Mutating a helical minibinder against a phage tail protein

The target was a phage tail protein, or possibly one domain of it. Its site combined a helical face with neighboring loops and the edge of a sheet, and the binder was a 66-residue minibinder with three helices. Every structure and outcome described here was computed rather than measured.

Target sequence: MSETKINGALVAAYLASSLYPAARTAWEGKAFTPVTGQAWARLTDMPTGREPAAFGGVNPVERTGYLQIDIYHPNNTGAGPILADADKALNFYAPGLGLEYQGQRVHIRKSERSKITPETVWTGLSIHVYYTAWIFPGV

Starting binder: DNFHLSDKEVDEMLAEIDKGMEEVAKLAEKGASNSELFRARVAVLAKFPEKELDELIAQLFGLHHQ

Backbone model:
Amino acid sequence: MSETKINGALVAAYLASSLYPAARTAWEGKAFTPVTGQAWARLTDMPTGREPAAFGGVNPVERTGYLQIDIYHPNNTGAGPILADADKALNFYAPGLGLEYQGQRVHIRKSERSKITPETVWTGLSIHVYYTAWIFPGV
Amino acid sequence: DNFHLSDKEVDEMLAEIDKGMEEVAKLAEKGASNSELFRARVAVLAKFPEKELDELIAQLFGLHHQ
Repeated sequence: MSETKINGALVAAYLASSLYPAARTAWEGKAFTPVTGQAWARLTDMPTGREPAAFGGVNPVERTGYLQIDIYHPNNTGAGPILADADKALNFYAPGLGLEYQGQRVHIRKSERSKITPETVWTGLSIHVYYTAWIFPGV
Repeated sequence: DNFHLSDKEVDEMLAEIDKGMEEVAKLAEKGASNSELFRARVAVLAKFPEKELDELIAQLFGLHHQ
């Protein structure tokens, strides 16, 4: 239940950022074929751990992870457009941004980008959106 | 069966959510508070039954039913 709600918060936030529409987004569980000449992104949820609270009355744990947003632009578009999209993502996923889906809160800790990576057809970069959520395992 | 969405149903739900979220982005550009933005995002999603939203999310990530 908590994992679905964490993922729900991440989907809602990504779509709310208006970085790319869902139709130009490669989801982990959905087939996707990029359209030549159109920028697109791939989303991957990367859970990293569960940490006990330092203090707590009810035994919550801090579930950590990051959302990886791989952005791809056609080759031959220069670095400006892909960096503008990276700026948009980094500005949206500011530290302290609070998300919630169906009672599950998710908090953005920080966001950062990779270097630009040229590939055969696409030029890409990755945005890492680090988040935390409090969950109550075993209940 | 009721919990599995066809590819067409997924695409249609996502298109509707995209449309609603574009309107939320306009609120953010006008300086809406985080509380206002949260409520607006909830309203976009509230158009769909919770079970359909949960199934959509599970199908998009493929992580919870494996």

In the starting model, the binder's first helix lay along target L15, A22 and K30, its second reached target A16, E100 and Y101, and its third ran from target T4 to the loop around W27. Each round mutated the parent sequence, meaning the best design up to that point. Mutations always refer to binder positions.

The first round checked H64D in silico, and it looked like a downgrade. Neither histidine nor aspartate at this loop position near the binder's end held a steady contact with the target. Binder I57 lost touch with target T4, but the contacts offered no clear explanation.

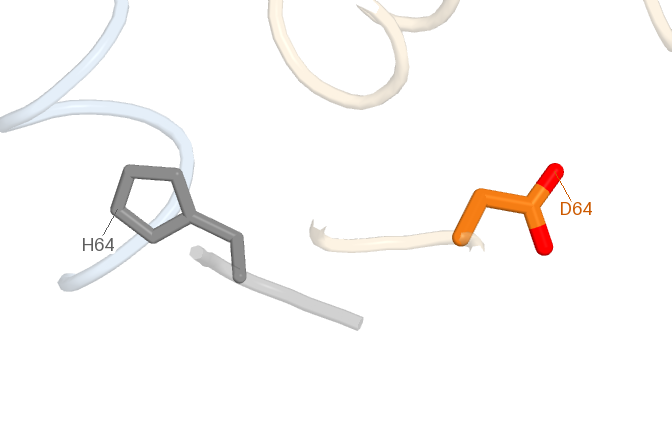
H64D, with the old binder laid onto the new pose, the old side chain gray and the new one orange; target residues, blue in these close-ups, are too distant to appear. The close-ups each come from a single predicted structure, whose polar contacts are dashed; some don't hold up in repeat predictions, and the text doesn't count them.

As a result of V10Y and L60N, predicted affinity fell sharply, and the complex could not be modelled reliably. Binder V10 had touched target K30. Binder L60, in the third helix, had rested against target V11 and W27 while hydrogen bonding, backbone to backbone, with target E28 and G29. Polar asparagine probably suited that greasy patch poorly, though the bulky tyrosine may have contributed.

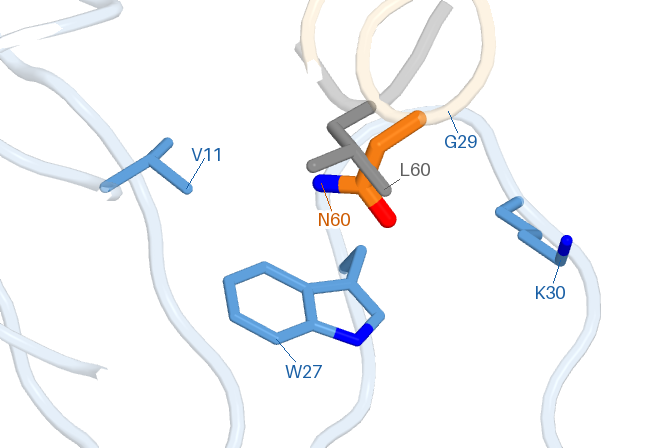
L60N beside target V11, W27, G29 and K30.

The I17R and E22A variant, modelled with the target, was seemingly a far weaker binder. Its placement was uncertain. In the first helix, binder I17 had leaned on target L15, whereas E22 had no lasting contact. Putting a charge against a leucine was the likelier problem, although the mutations were not tested separately.

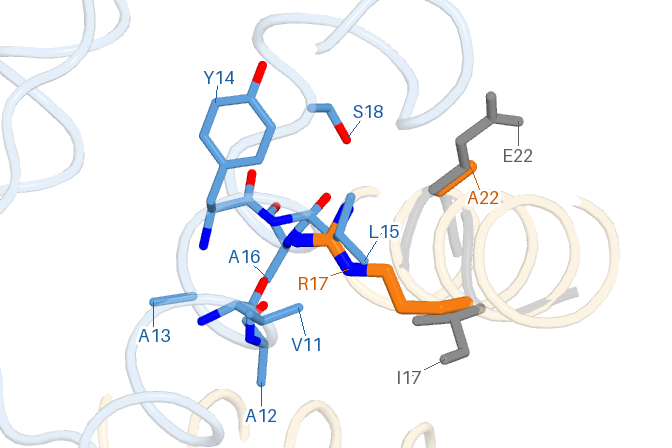
I17R and E22A, laid onto the earlier design's pose, near target V11, A12, L15 and A16.

Applied to the parent sequence, D54M and L60M strongly disfavored predicted binding, leaving no trustworthy model. Binder D54 had touched target T4. Methionine kept position 60 hydrophobic, so either leucine's branched shape mattered against target V11 and W27, or losing the aspartate was costly, or both.

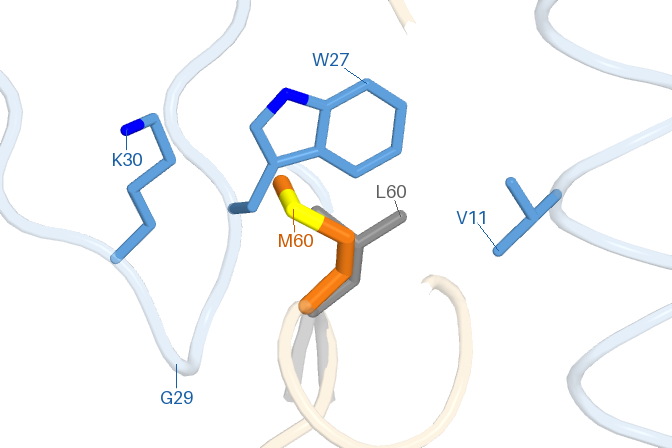
L60M with target V11, W27, G29 and K30.

Upon M21L and F61G, the complex was predicted to form more readily. Binder M21, in the first helix, had met target L15 and A16, while leucine only grazed target L15 and S18. Binder F61, in the third, had pressed against target N7, V11, E28 and D45, while glycine made only glancing contacts there. Binder D18 gained a hydrogen bond to the backbone of target A23, and binder D54 one to target Q102, although binder I17, F38 and R41 each lost a contact. Removing a large ring from largely polar surroundings may have let the binder settle differently. This variant became the parent sequence.

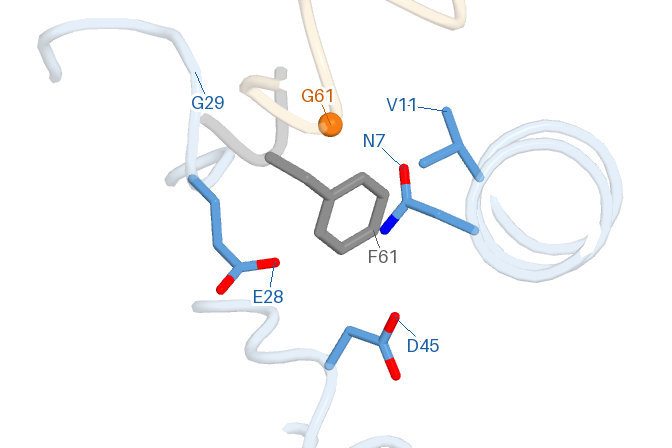
F61G among target N7, V11, E28, G29 and D45.

Checked in silico, Q59R with L63A looked like a step down. Binder position 59 merely brushed target G29 before and after. Binder L63, in the loop after the third helix, had covered target T4 and N7, and alanine held neither, which made the shortened side chain the more plausible cause.

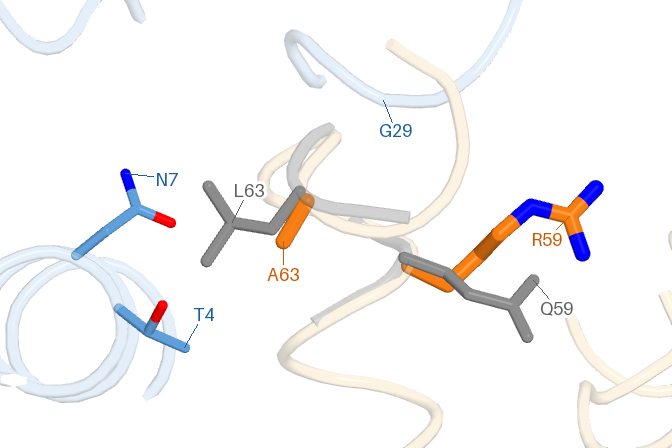
Q59R and L63A near target T4, N7 and G29.

With L60G, much of the predicted affinity was lost, and no convincing arrangement of the complex emerged. In the parent sequence, this leucine touched target V11, L15 and W27. Glycine can still make backbone hydrogen bonds, but it offers no hydrophobic side chain and is more flexible. This single mutation suggested that leucine both filled the patch and steadied the backbone against target E28 and G29.

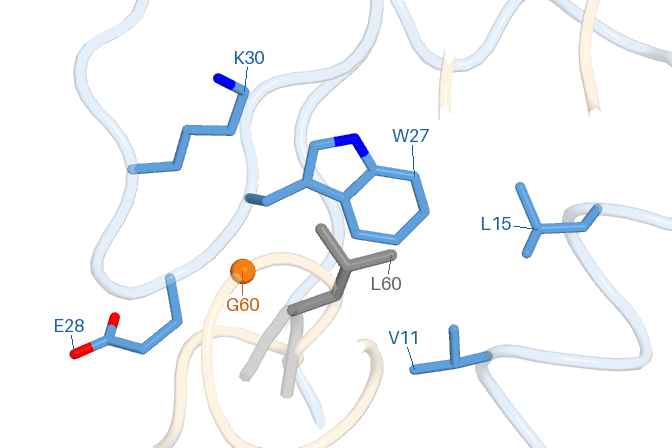
L60G with target V11, L15, W27, E28 and K30.

The I57K variant appeared to be a much weaker binder in the model, and its position on the target was unresolved. Binder I57, in the third helix, had nestled among target G8, V11, A12 and Y101. That mostly nonpolar surface probably offered nothing to offset burying a charged lysine.

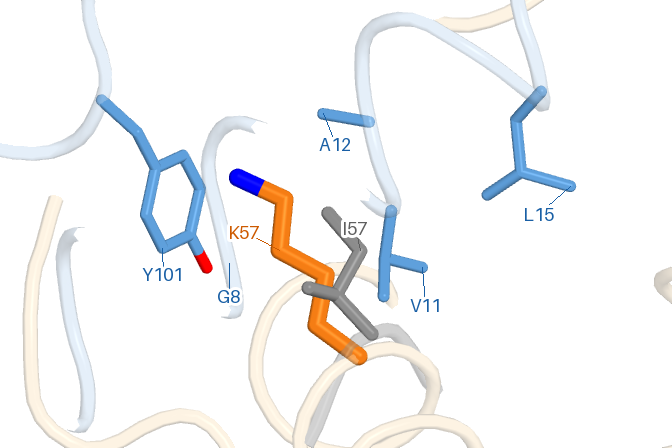
I57K, laid onto the earlier design's pose, among target G8, V11, A12, L15 and Y101.

Applied to the parent sequence, L21M favored predicted binding and was carried forward. The restored methionine made fuller contact with target S18 than leucine had, perhaps because its unbranched chain reached farther. The design now differed from the start only by F61G, so the earlier gain could be assigned to that mutation.

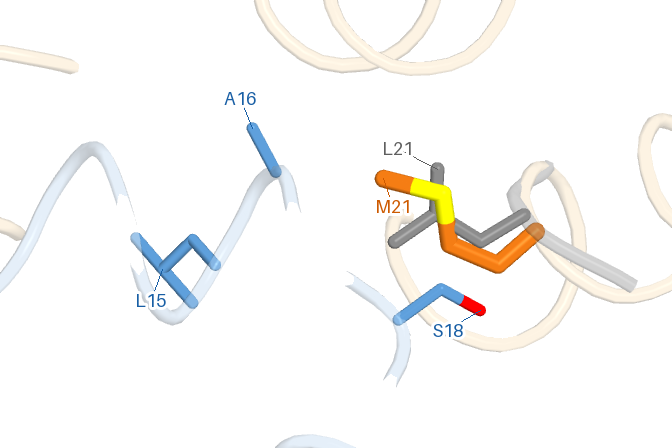
L21M near target L15, A16 and S18.

Upon N34P and R41A, both in the second helix, the modelled complex formed more readily, and this variant became the parent sequence. The binder shifted on the target. Binder N34 had lacked a stable contact, but proline sat against target F92 and L97, and binder L37 also reached target F92. Binder R41 had touched target A16 and S18, and alanine kept only A16. Binder I17 and M21 regained target L15, while binder D54 lost a hydrogen bond to target Y101. Proline often suits the start of a helix, and the small alanine may have allowed a closer approach, but their contributions could not be separated.

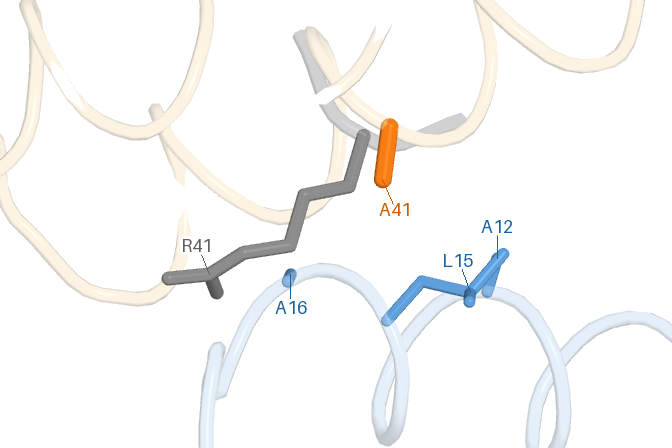
R41A, with the old binder laid onto the new pose, near target A12, L15 and A16.

Checked in silico, P34R with F38V looked like a wash, so the parent sequence was kept. Arginine retained target F92 and L97 and added hydrogen bonds to the backbone of target F92, A94 and P95. Binder F38 had spanned target A9, A12, A13, L99 and E100, whereas valine reached only target A13, F92 and L99. New polar contacts may have balanced the smaller hydrophobic footprint.

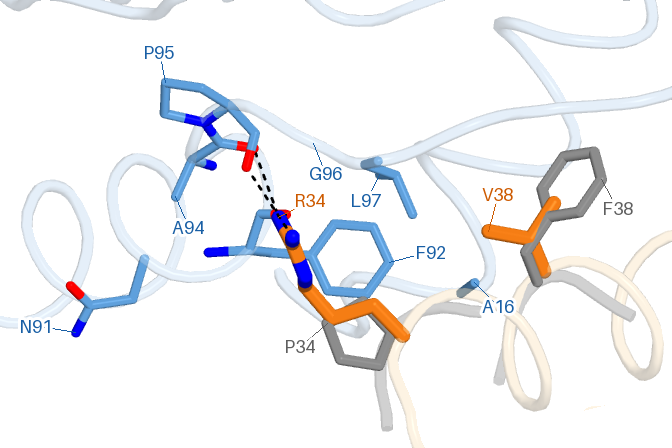
P34R and F38V with target A16, F92, A94, P95 and L97.

As a result of P34Y and I57G, computed affinity dropped steeply. Tyrosine kept target F92 but exchanged target L97 for N91. Binder I57 had contacted target N7, G8 and Y101, with a backbone hydrogen bond to N7, and glycine only skimmed N7. Binder L37 and L63 also lost contacts. An emptied position 57 was a likely cause, though the tyrosine could have shared responsibility.

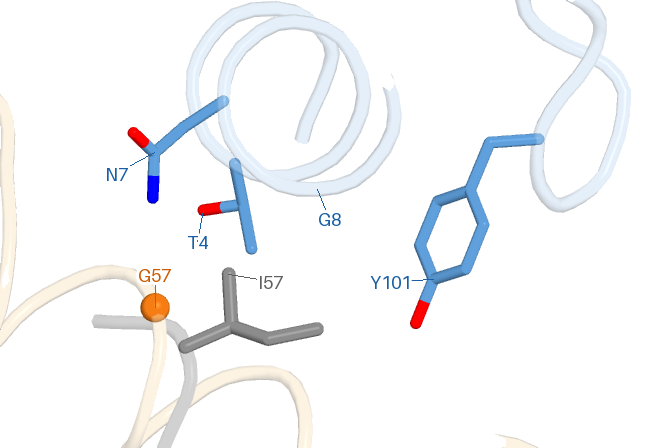
I57G near target T4, N7, G8 and Y101.

The D7E variant, modelled in complex, seemed no different as a binder and was not retained. Aspartate in the first helix had no consistent target contact. Glutamate kept the charge and just reached target A31, apparently too lightly to matter.

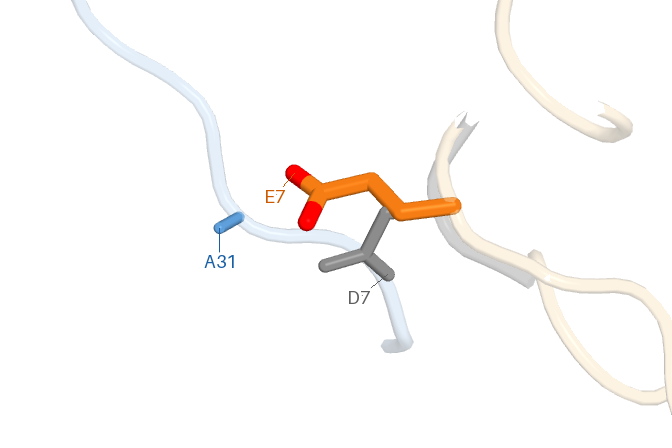
D7E beside target A31.

Introduced into the parent sequence, L37V and L60Q heavily disfavored predicted binding. Valine kept target F92 and added target A16. Glutamine, however, lost leucine's contact with target W27 and the backbone hydrogen bonds to target E28 and G29, only grazing that loop. Binder I57 also lost its hydrogen bond to target N7. This agreed with the other replacements of L60 and pointed to glutamine as the main cause.

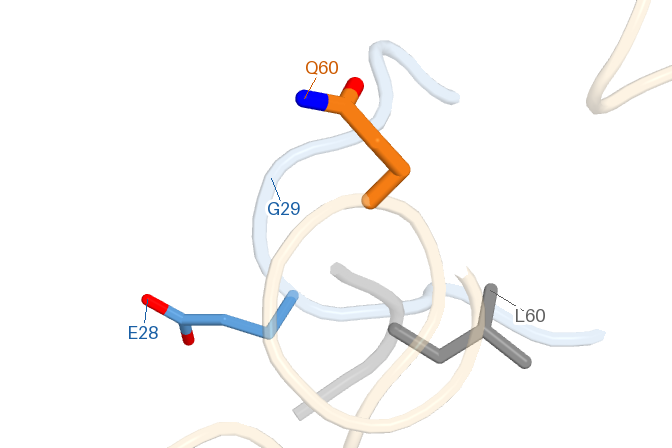
L60Q, with the old binder laid onto the new pose, beside target E28 and G29.

Upon L45W and I57H, the complex was expected to form less readily. In the second helix, tryptophan kept leucine's contacts with target A12 and L15 and added target V11. Histidine hydrogen bonded to target Y101 but gave up target N7. Binder E50 and D54 gained salt bridges to target K5, while binder I17, F38 and L63 lost contacts. The larger rings may have disturbed the fit by more than the new polar bonds repaid.

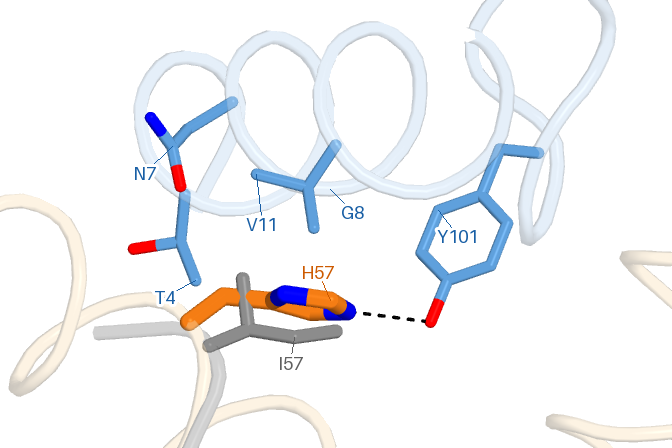
I57H among target T4, N7, G8, V11 and Y101.

Checked in silico, A58K made little apparent difference and was set aside. Alanine in the third helix had lightly touched target N7, and lysine lay against target T4 instead. It formed no salt bridge, which may explain why the extra reach brought nothing.

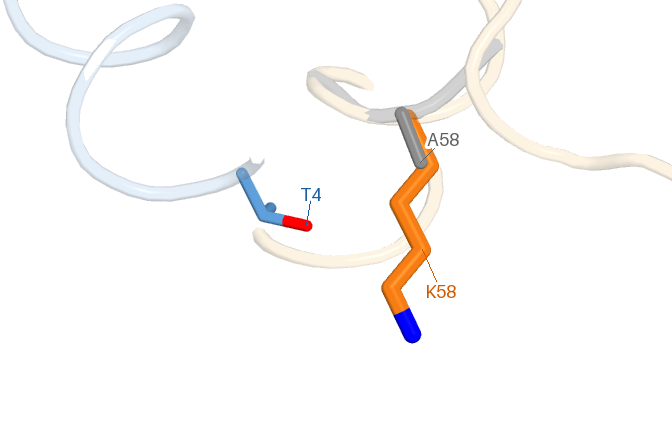
A58K beside target T4.

With V42L, predicted affinity was neither gained nor lost, and the parent sequence stayed. Both side chains in the second helix contacted target Y101, although binder F38 lost target A9. The position seemed to accept either aliphatic residue.

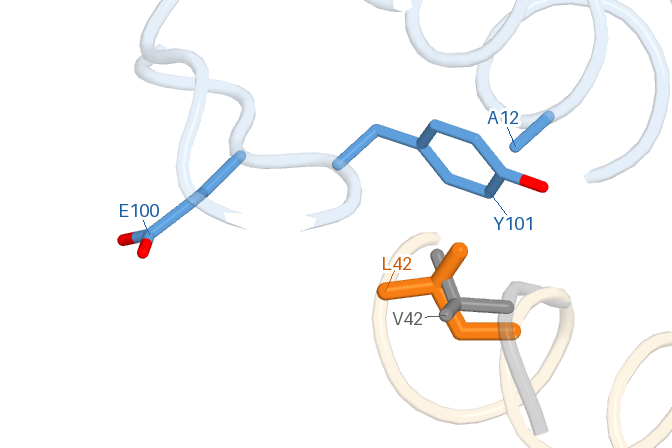
V42L near target A12, E100 and Y101.

The best design overall carried N34P, R41A and F61G. Its predicted binding was far better than that of the start, and its interface was modelled with confidence.

Final binder: DNFHLSDKEVDEMLAEIDKGMEEVAKLAEKGASPSELFRAAVAVLAKFPEKELDELIAQLGGLHHQ

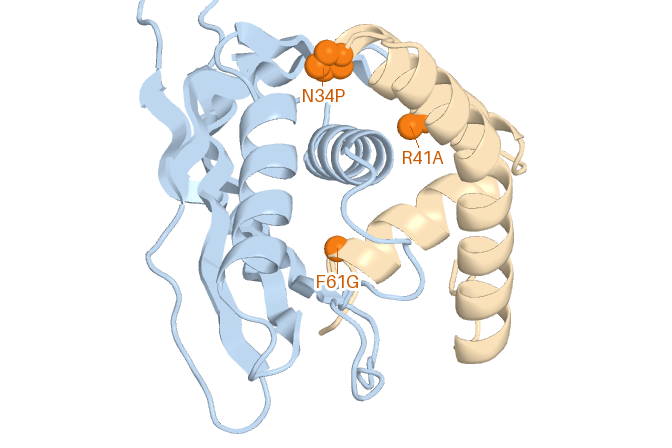
The whole final complex, with the target pale blue, the binder pale orange and side chains that differ from the start as orange spheres.

For this target, the predictions favor leucine at binder position 60, against target W27 with its backbone bonded to target E28 and G29, and isoleucine at 57, between target N7, G8 and Y101. They favor glycine over phenylalanine at binder position 61 and methionine over leucine at 21, near target L15. With less certainty, because these changed in pairs, they favor hydrophobic binder residues at 17, against target L15, and 63, against target T4 and N7, plus proline at 34, over target F92 and L97, together with alanine at 41, facing target A16.

The favored model also keeps binder F38, V42 and L45 against the target's helix and strand, binder D11 in a salt bridge with target K30, and binder D18 bonded to the backbone of target A22 and A23. Binder positions 7, 42 and 58 appear tolerant of the changes tried. The predictions argue against replacing binder L60, putting charge or glycine at 57, placing aspartate at 64, or trading a close hydrophobic fit for bulk and extra salt bridges.